# A nanobody against a DUF86 domain protein

The surface covered by this nanobody is a cluster of helices and an adjoining loop on a DUF86 domain-containing protein from Kosmotogaceae. It mixes nonpolar side chains with polar ones, including several glutamates.

Target sequence: MRPDNAEKHIEEILRLIGEIEGFLQGVSFDEFEHKRSINYSVLYALLLIGETVKKIPLSFRAMHPNIPWKEIAGMRDVLIHDYLETDLEIVWKTVQKSLPELKNELSKILNE

Starting nanobody: QVQLVETGGGLVQAGGSLRLSCAASGNIGSISAMGWYRQAPGKQRELVAAILSDGETGYADSVQGRFTISRDNAKNAVYLQMNSLTPEDTAVYFCNARISLPGGLFGYALYWGQGTQVTVSS

Folding the sequences together gives this model.
């Protein structure tokens, strides 16, 4: 039986992904790079995603090995310690490619 | 790039055992998880067992207590010991690996083996 807390955390991650999608609707990389109100919002939402992954039990994570749980949790630590030196191009690539892939995998879990 | 080669499939009587092996080659230093999936005719592919880079393992409920996943880091291989087999275990078994990619905060790719047939007769 999967714990109810894991699904609650997955739903929260999906909500945060949705917020990032909203922040970036119609936004180019040039705008993202130069508008702190946008890139700070995205960075903070990514930090919260990483923190939320840490709350998911390891036994649950082991049942979904195709999701990069360790790397996502590590993202939170990277963003806290290197915030001012974070390469926004890497953040952009993350939200444009890896985040949609994560959204798809998490949605499959909830629809099982 | 990572290549995965499965071995050990075959025909076995109910109650019997098989051991599957999956050898990884290529850029193996980037592997973050390995596992076994299976697909029976007319069914969707499902997770059987996985082992994460920290050693944590996961098992589908249907195989818990009967199957054991293990890793040999020196050989870059993962194994699936399958005991107390039943006809419901009949499927093509696929090895899979998740690879960490540079160029993002959590970039990754999935690689799959060609699969090995396991047939359990009553």
């Amino acid at each position: 039986m999967r714990p109810d807390n894991a699904e609650k955390h997955i739903e929260e991650i999906l909500r945060l992904i949705g917020e990032i999608e909203g922040f970036l609707q119609g936004v180019s990389f040039d705008e993202f790079e130069h508008k702190r109100s946008i890139n700070y919002s995205v960075l903070y939402a990514l930090l919260l995603i990483g923190e939320t992954v840490k709350k998911i039990p390891l036994s649950f994570r082991a049942m979904h090995p195709n999701i990069p749980w360790k790397e996502i949790a590590g993202m939170r630590d990277v963003l806290i310690h290197d915030y001012l030196e974070t390469d926004l191009e890497i953040v952009w690539k993350t939200v444009q490619k890896s985040l949609p892939e994560l959204k798809n995998e998490l949605s499959k879990i909830l629809n099982e | 790039q990572v290549q995965l080669v499965e071995t050990g499939g075959g025909l076995v009587q109910a109650g019997g055992s098989l051991r599957l092996s999956c050898a990884a080659s290529g850029n193996i230093g980037s592997i973050s998880a390995m596992g076994w999936y299976r697909q029976a005719p007319g069914k969707q592919r499902e997770l059987v067992a996985a082992i994460l880079s920290d050693g944590e393992t996961g098992y589908a409920d249907s195989v818990q207590g009967r199957f054991t996943i293990s890793r040999d880091n020196a050989k870059n291989a993962v194994y699936l010991q399958m005991n107390s087999l039943t006809p419901e275990d009949t499927a093509v078994y696929f090895c899979n690996a998740r690879i960490s990619l540079p160029g993002g905060l959590f970039g990754y790719a999935l690689y799959w083996g060609q699969g090995t047939q396991v047939t359990v007769s009553s």

Numbering runs sequentially along each chain, without an antibody scheme. All structures and binding effects here are computed, so they are informed guesses rather than measurements.

At the start, the binder's framework and CDR2 sit against the target's Leu58, Ala62, Met63 and the loop around Pro65 and Asn66. CDR3 runs from that loop past the target's Glu71 and onto the helices bearing Met75, Thr94 and Glu101. Each design makes one swap in the current lead, which is initially the starting nanobody.

## Y108V

The Y108V variant is predicted to underperform the current lead. In CDR3, Tyr108 rests against the target's Pro68 and Glu101. The shorter valine reaches only Pro68, and the binder's Asn96 loses its hydrogen bond to the target's Asn66. A new bond from the binder's Arg98 to the backbone of the target's Ile67 apparently does not compensate.

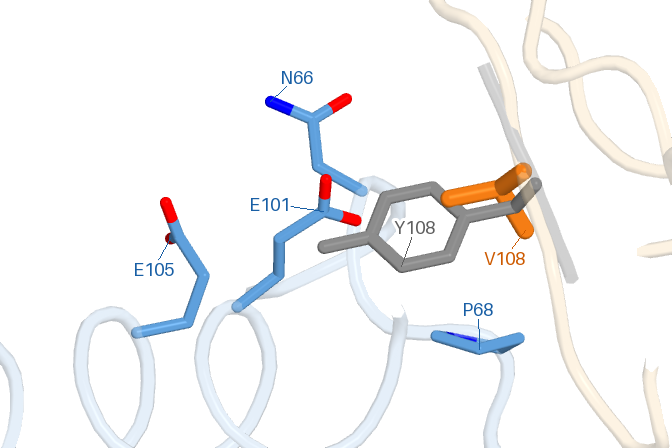
Y108V near the target's Asn66, Pro68, Glu101 and Glu105, with the old side chain gray, the new one orange and target residues blue. Here and below, any dashes link polar atoms that lie close in one sampled model; the description keeps to bonds found in a majority of the models.

## S100I

S100I is expected to leave affinity about intact. Ser100 in CDR3 hydrogen-bonds to the target's Glu71, which isoleucine only grazes, and the binder's Ser32 also lets go of that glutamate. These bonds seem dispensable, perhaps because water can replace them. The swap is not kept.

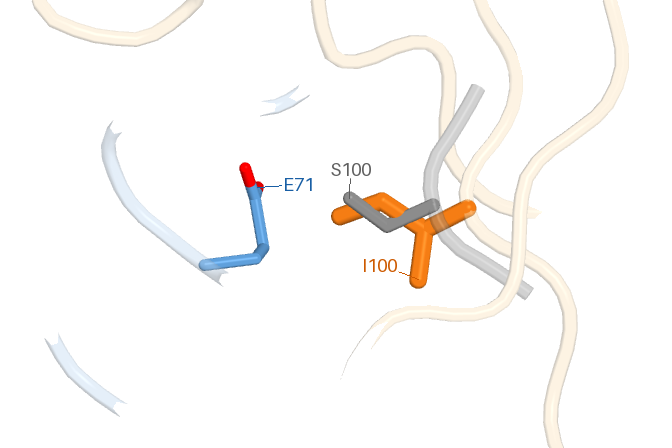
S100I beside the target's Glu71.

## F106H

The F106H variant's engagement with the target likely fades sharply. Phe106 in CDR3 nestles among the target's Pro68, Glu71, Ile72, Met75, Thr94, Ser98, Leu99 and Leu102. Histidine merely brushes Ile90, Thr94 and Ser98, and CDR2 contacts rearrange. A smaller, polar ring probably gains too little from this largely nonpolar pocket to stay seated.

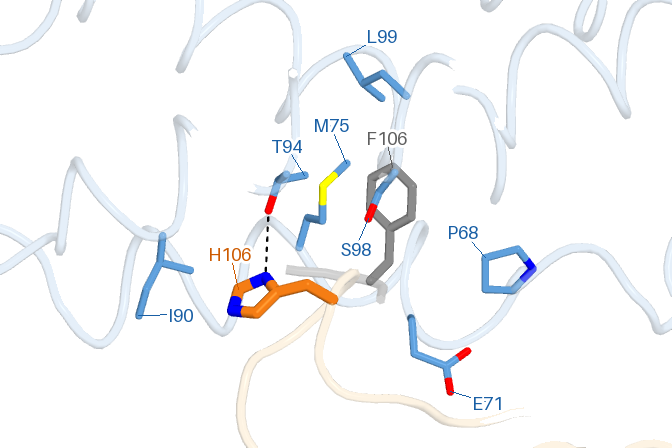
F106H with the target's Pro68, Met75, Thr94, Ser98 and Leu99.

## Y108L

The modeled complex suggests that Y108L loosens binding. Leucine keeps tyrosine's contacts with the target's Pro68 and Glu101 and adds Leu102 and Glu105. However, the binder's Tyr37 and Asn96 both lose hydrogen bonds to the target's Asn66. As with valine, a branched aliphatic side chain here may unsettle the neighboring polar network.

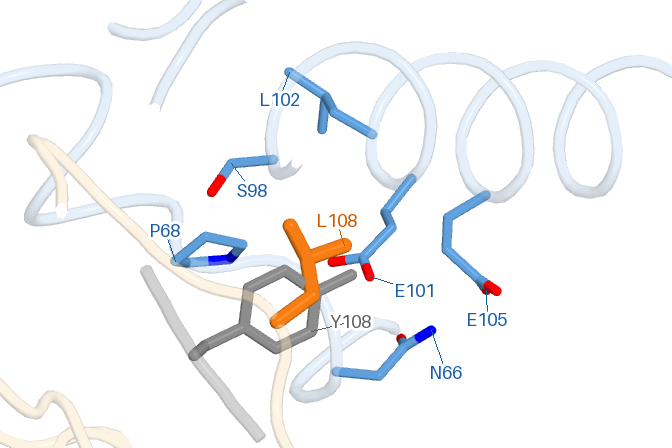
Y108L among the target's Asn66, Pro68, Glu101, Leu102 and Glu105.

## L105V

With L105V, predicted affinity falls steeply. Leu105 in CDR3 lies against the target's Met75, Ile90 and Thr94, and its backbone hydrogen-bonds to Thr94. The variant cannot be placed reliably, so its contacts are unknown. Valine is shorter and branches nearer the backbone, and it plausibly fits this nonpolar patch poorly.

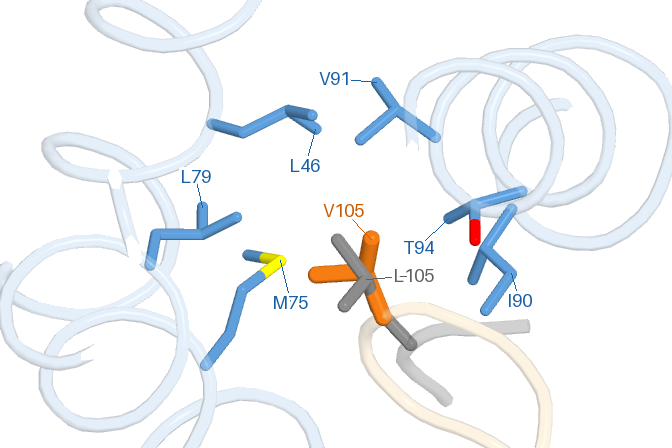
L105V near the target's Met75, Leu79, Ile90 and Thr94.

## Y108F

The Y108F variant's predicted binding parallels the current lead's. Phenylalanine retains the target's Pro68 and Glu101, adds Leu102 and Glu105, and preserves the hydrogen bonds to Asn66. Elsewhere, gains in CDR3 accompany losses in CDR1 and CDR2. Tyrosine's ring thus appears to matter more than its hydroxyl. The starting nanobody remains the lead.

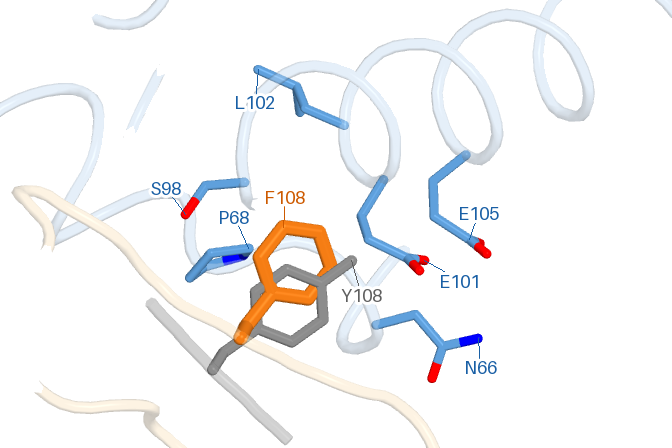
Y108F with the target's Pro68, Glu101, Leu102 and Glu105.

## G58S

G58S is expected to raise affinity. Gly58 in CDR2 makes only glancing contact with the target's Ala62 and Met63. Serine sits against Ala62 and hydrogen-bonds to its backbone, probably using a polar group that glycine cannot reach. The binder's Arg98 gains a bond to the target's Ile67 backbone, while the binder's Leu52 and Ser32 lose contacts. This design becomes the current lead.

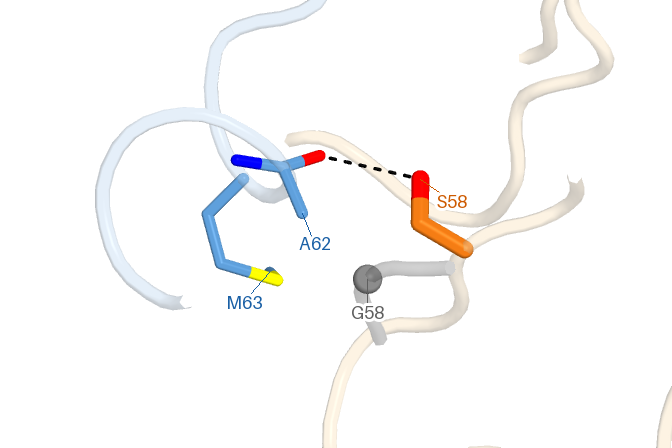
G58S beside the target's Ala62 and Met63.

## G107A

With G107A, engagement with the target likely intensifies. Both glycine and alanine at this CDR3 position just skim the target's Ser98, and Arg98 in the binder loses its bond to the target's Ile67, so contacts do not explain the gain. Alanine may restrict the loop, lowering the cost of ordering it on binding. The lead now carries G58S and G107A.

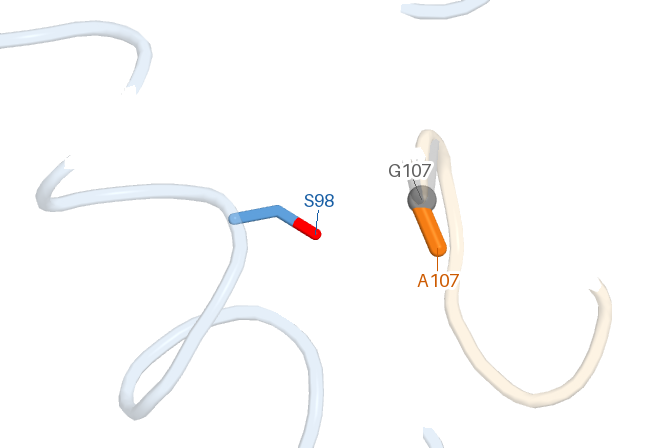
G107A next to the target's Ser98.

## L105F

The modeled complex suggests that L105F weakens binding. In the current lead, Leu105 touches the target's Met75, Leu79, Ile90 and Thr94. Phenylalanine keeps all of these and the backbone bond to Thr94, and adds Val78, while new hydrogen bonds appear elsewhere in CDR3. The contacts leave the decline unexplained, though a rigid ring may fit less comfortably than leucine.

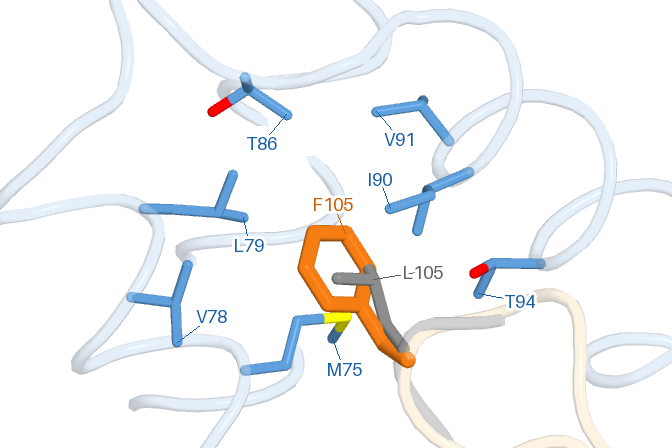
L105F among the target's Met75, Val78, Leu79, Ile90 and Thr94.

## L105H

With L105H, computed affinity drops. Histidine keeps the target's Met75 and the backbone bond to Thr94, but trades leucine's packing against Leu79, Ile90 and Thr94 for Val78 and Glu71, hydrogen-bonding to the latter's backbone. The binder's Phe106 also loses the target's Glu71 and Leu99. New polar bonds seem a poor exchange for the nonpolar fit.

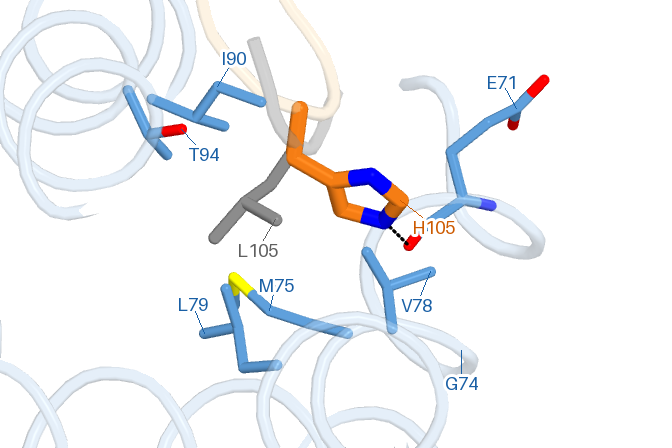
L105H with the target's Glu71, Met75, Val78, Ile90 and Thr94.

## F106W

The F106W variant is predicted to bind less well than the current lead. Tryptophan occupies phenylalanine's pocket and keeps its target contacts except Glu71. That small difference hardly explains the result, but the larger indole may crowd a site that matches phenylalanine closely.

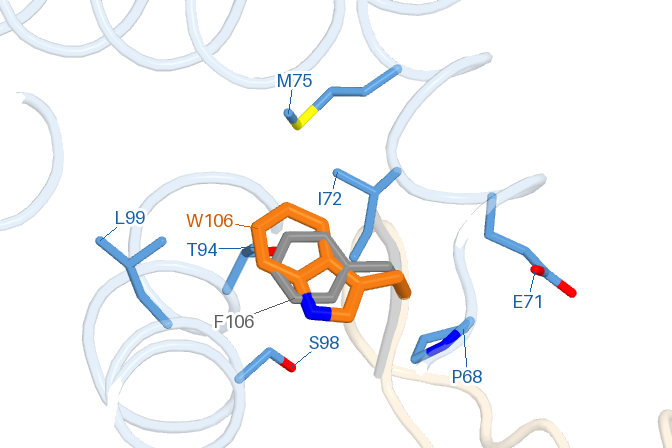
F106W among the target's Pro68, Glu71, Ile72, Met75, Thr94 and Leu99.

## L105D

L105D is expected to lower affinity greatly. Of leucine's target partners, aspartate retains only Met75, and the backbone bond to Thr94 disappears. A carboxylate is costly to strip of water, and this nonpolar patch probably offers little in return.

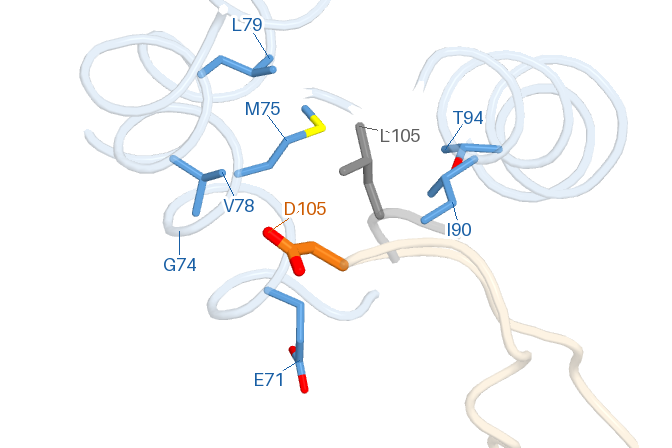
L105D near the target's Glu71, Met75, Leu79, Ile90 and Thr94.

## G103K

The G103K variant's engagement likely fades markedly. Gly103 in CDR3 lies at the fringe of the target's Ile90 and Lys93, and lysine makes no firmer contact. The binder's Tyr108 also loses the target's Glu101. These changes explain little, but the loop may need glycine's small size or unusual backbone freedom, and repulsion from Lys93 could add to the cost.

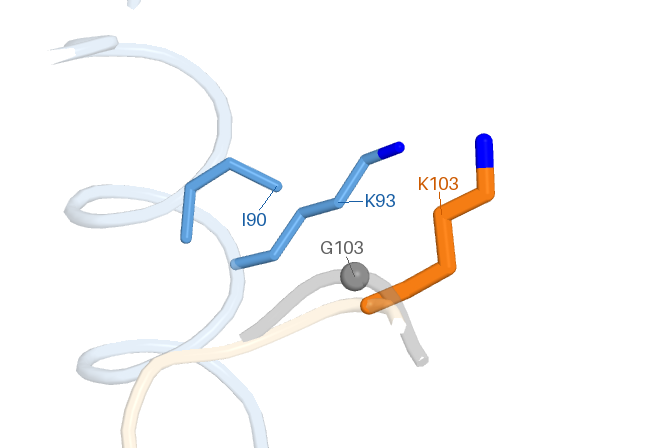
G103K beside the target's Ile90 and Lys93.

## Y108R

The modeled complex suggests that Y108R tightens binding. Arginine gives up tyrosine's contact with the target's Pro68, but forms salt bridges with Glu101 and Glu105 and hydrogen-bonds to the Asn66 backbone. Its long, positively charged side chain appears to complement this acidic edge as none of the neutral residues tried here can. Y108R joins G58S and G107A in the current lead.

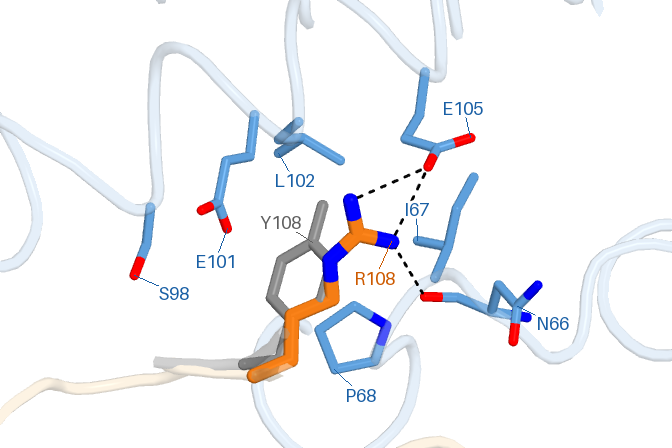
Y108R with the target's Asn66, Pro68, Glu101 and Glu105.

## F106Y

With F106Y, predicted affinity plunges. No dependable bound arrangement emerges to compare with phenylalanine's seat among the target's Ile72, Met75 and Leu99. The added hydroxyl presumably lacks room or a bonding partner there. Together with histidine and tryptophan, this suggests a pocket sensitive to both polarity and size.

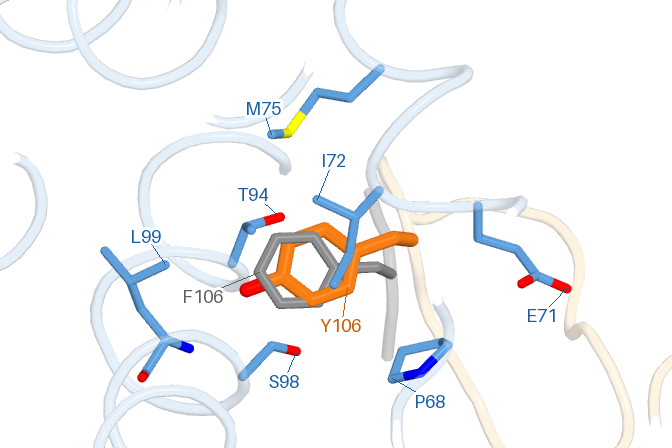
F106Y with the target's Pro68, Ile72, Met75, Thr94 and Leu99.

## G103W

The G103W variant is predicted to bind far more weakly than the current lead. Glycine only skirts the target's Ile90 and Lys93, and with tryptophan the binder's placement becomes uncertain. Since charged and aromatic replacements both fare badly, limited space or backbone geometry is a likelier common cause than charge.

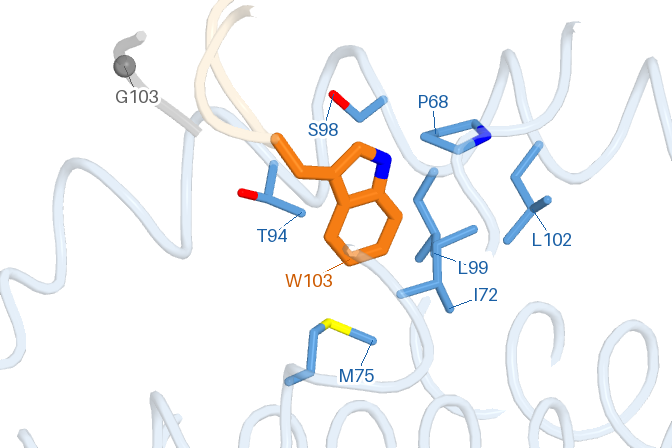
G103W laid onto the earlier design's pose, with the target's Pro68, Met75, Thr94 and Ser98.

## L110R

L110R is expected to reduce affinity severely. Leu110 in CDR3 rests against the target's Asn66, and the arginine variant yields no trustworthy complex. It may disturb the hydrogen bonds around Asn66 or crowd the binder's Arg98 and Arg108 with like charge. What helps at position 108 need not help nearby.

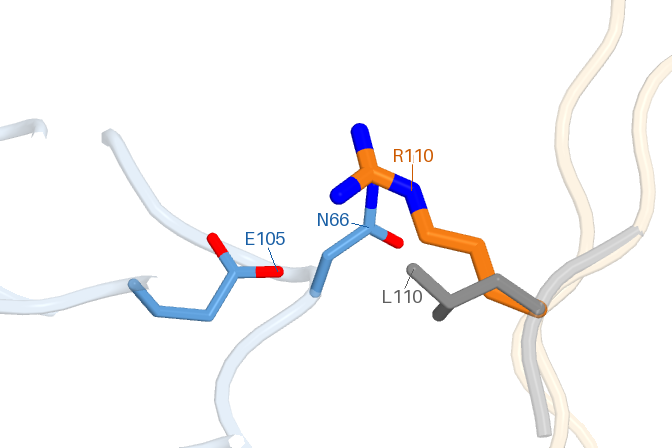
L110R laid onto the earlier design's pose, with the target's Asn66 and Glu105.

## R98L

With R98L, engagement likely weakens dramatically. Arg98 in CDR3 forms a salt bridge with the target's Glu71, hydrogen-bonds to the Pro65 backbone and lies along Asn66, Ile67 and Pro68. Leucine holds no stable contact, and the binder shifts, losing framework contacts with the target's Met63 and Asn66. Arginine's reach and charge probably help set the whole orientation.

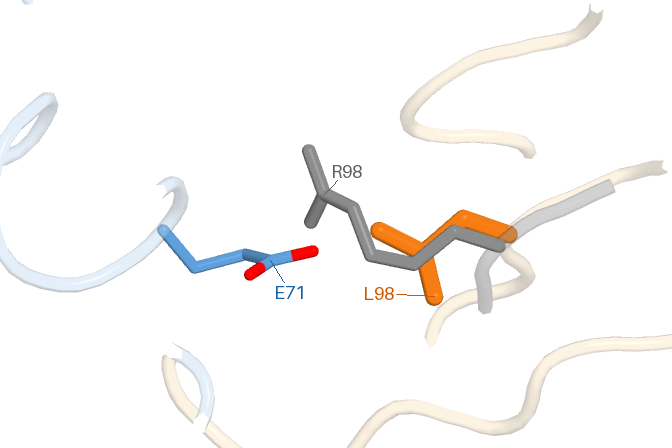
R98L with the old binder laid onto the new pose, showing the target's Glu71.

## The resulting nanobody

The best design overall combines G58S, G107A and Y108R. It is predicted to bind far better than the start, with a confidently modeled interface.

Final sequence: QVQLVETGGGLVQAGGSLRLSCAASGNIGSISAMGWYRQAPGKQRELVAAILSDGETSYADSVQGRFTISRDNAKNAVYLQMNSLTPEDTAVYFCNARISLPGGLFARALYWGQGTQVTVSS

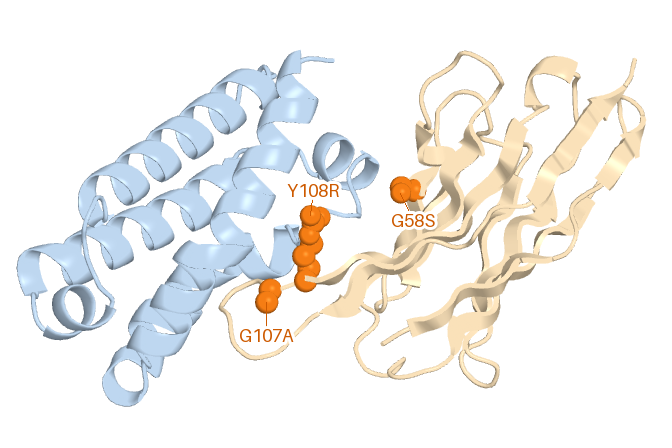
The final complex, with the target pale blue, the binder pale orange and the side chains changed by G58S, G107A and Y108R as orange spheres.

## What this target wants from a binder

The predictions favor a closely fitted nonpolar center: binder Phe106 in the pocket lined by the target's Pro68, Ile72, Met75, Leu99 and Leu102, and binder Leu105 against Met75, Ile90 and Thr94. Smaller, larger and more polar replacements all score worse in predicted binding.

Around that center, they favor positive charge where it has a partner. The binder's Arg98 pairs with the target's Glu71 and grips the adjacent loop, while its Arg108 pairs with Glu101 and Glu105. A neutral aromatic ring at 108 is second best, ahead of valine or leucine. The binder's Tyr37, Asn96 and Leu110 surround the target's Asn66, and arginine at 110 is best avoided.

Finally, the predictions favor small residues at the margins: serine at binder position 58 to bond with the target's Ala62 backbone, alanine at 107, and glycine rather than a bulky side chain at 103. Position 100 tolerates either serine or isoleucine. Extra contacts alone are a poor guide, and the modeled gains come with a well-placed hydrogen bond, complementary charge and possibly a steadier loop.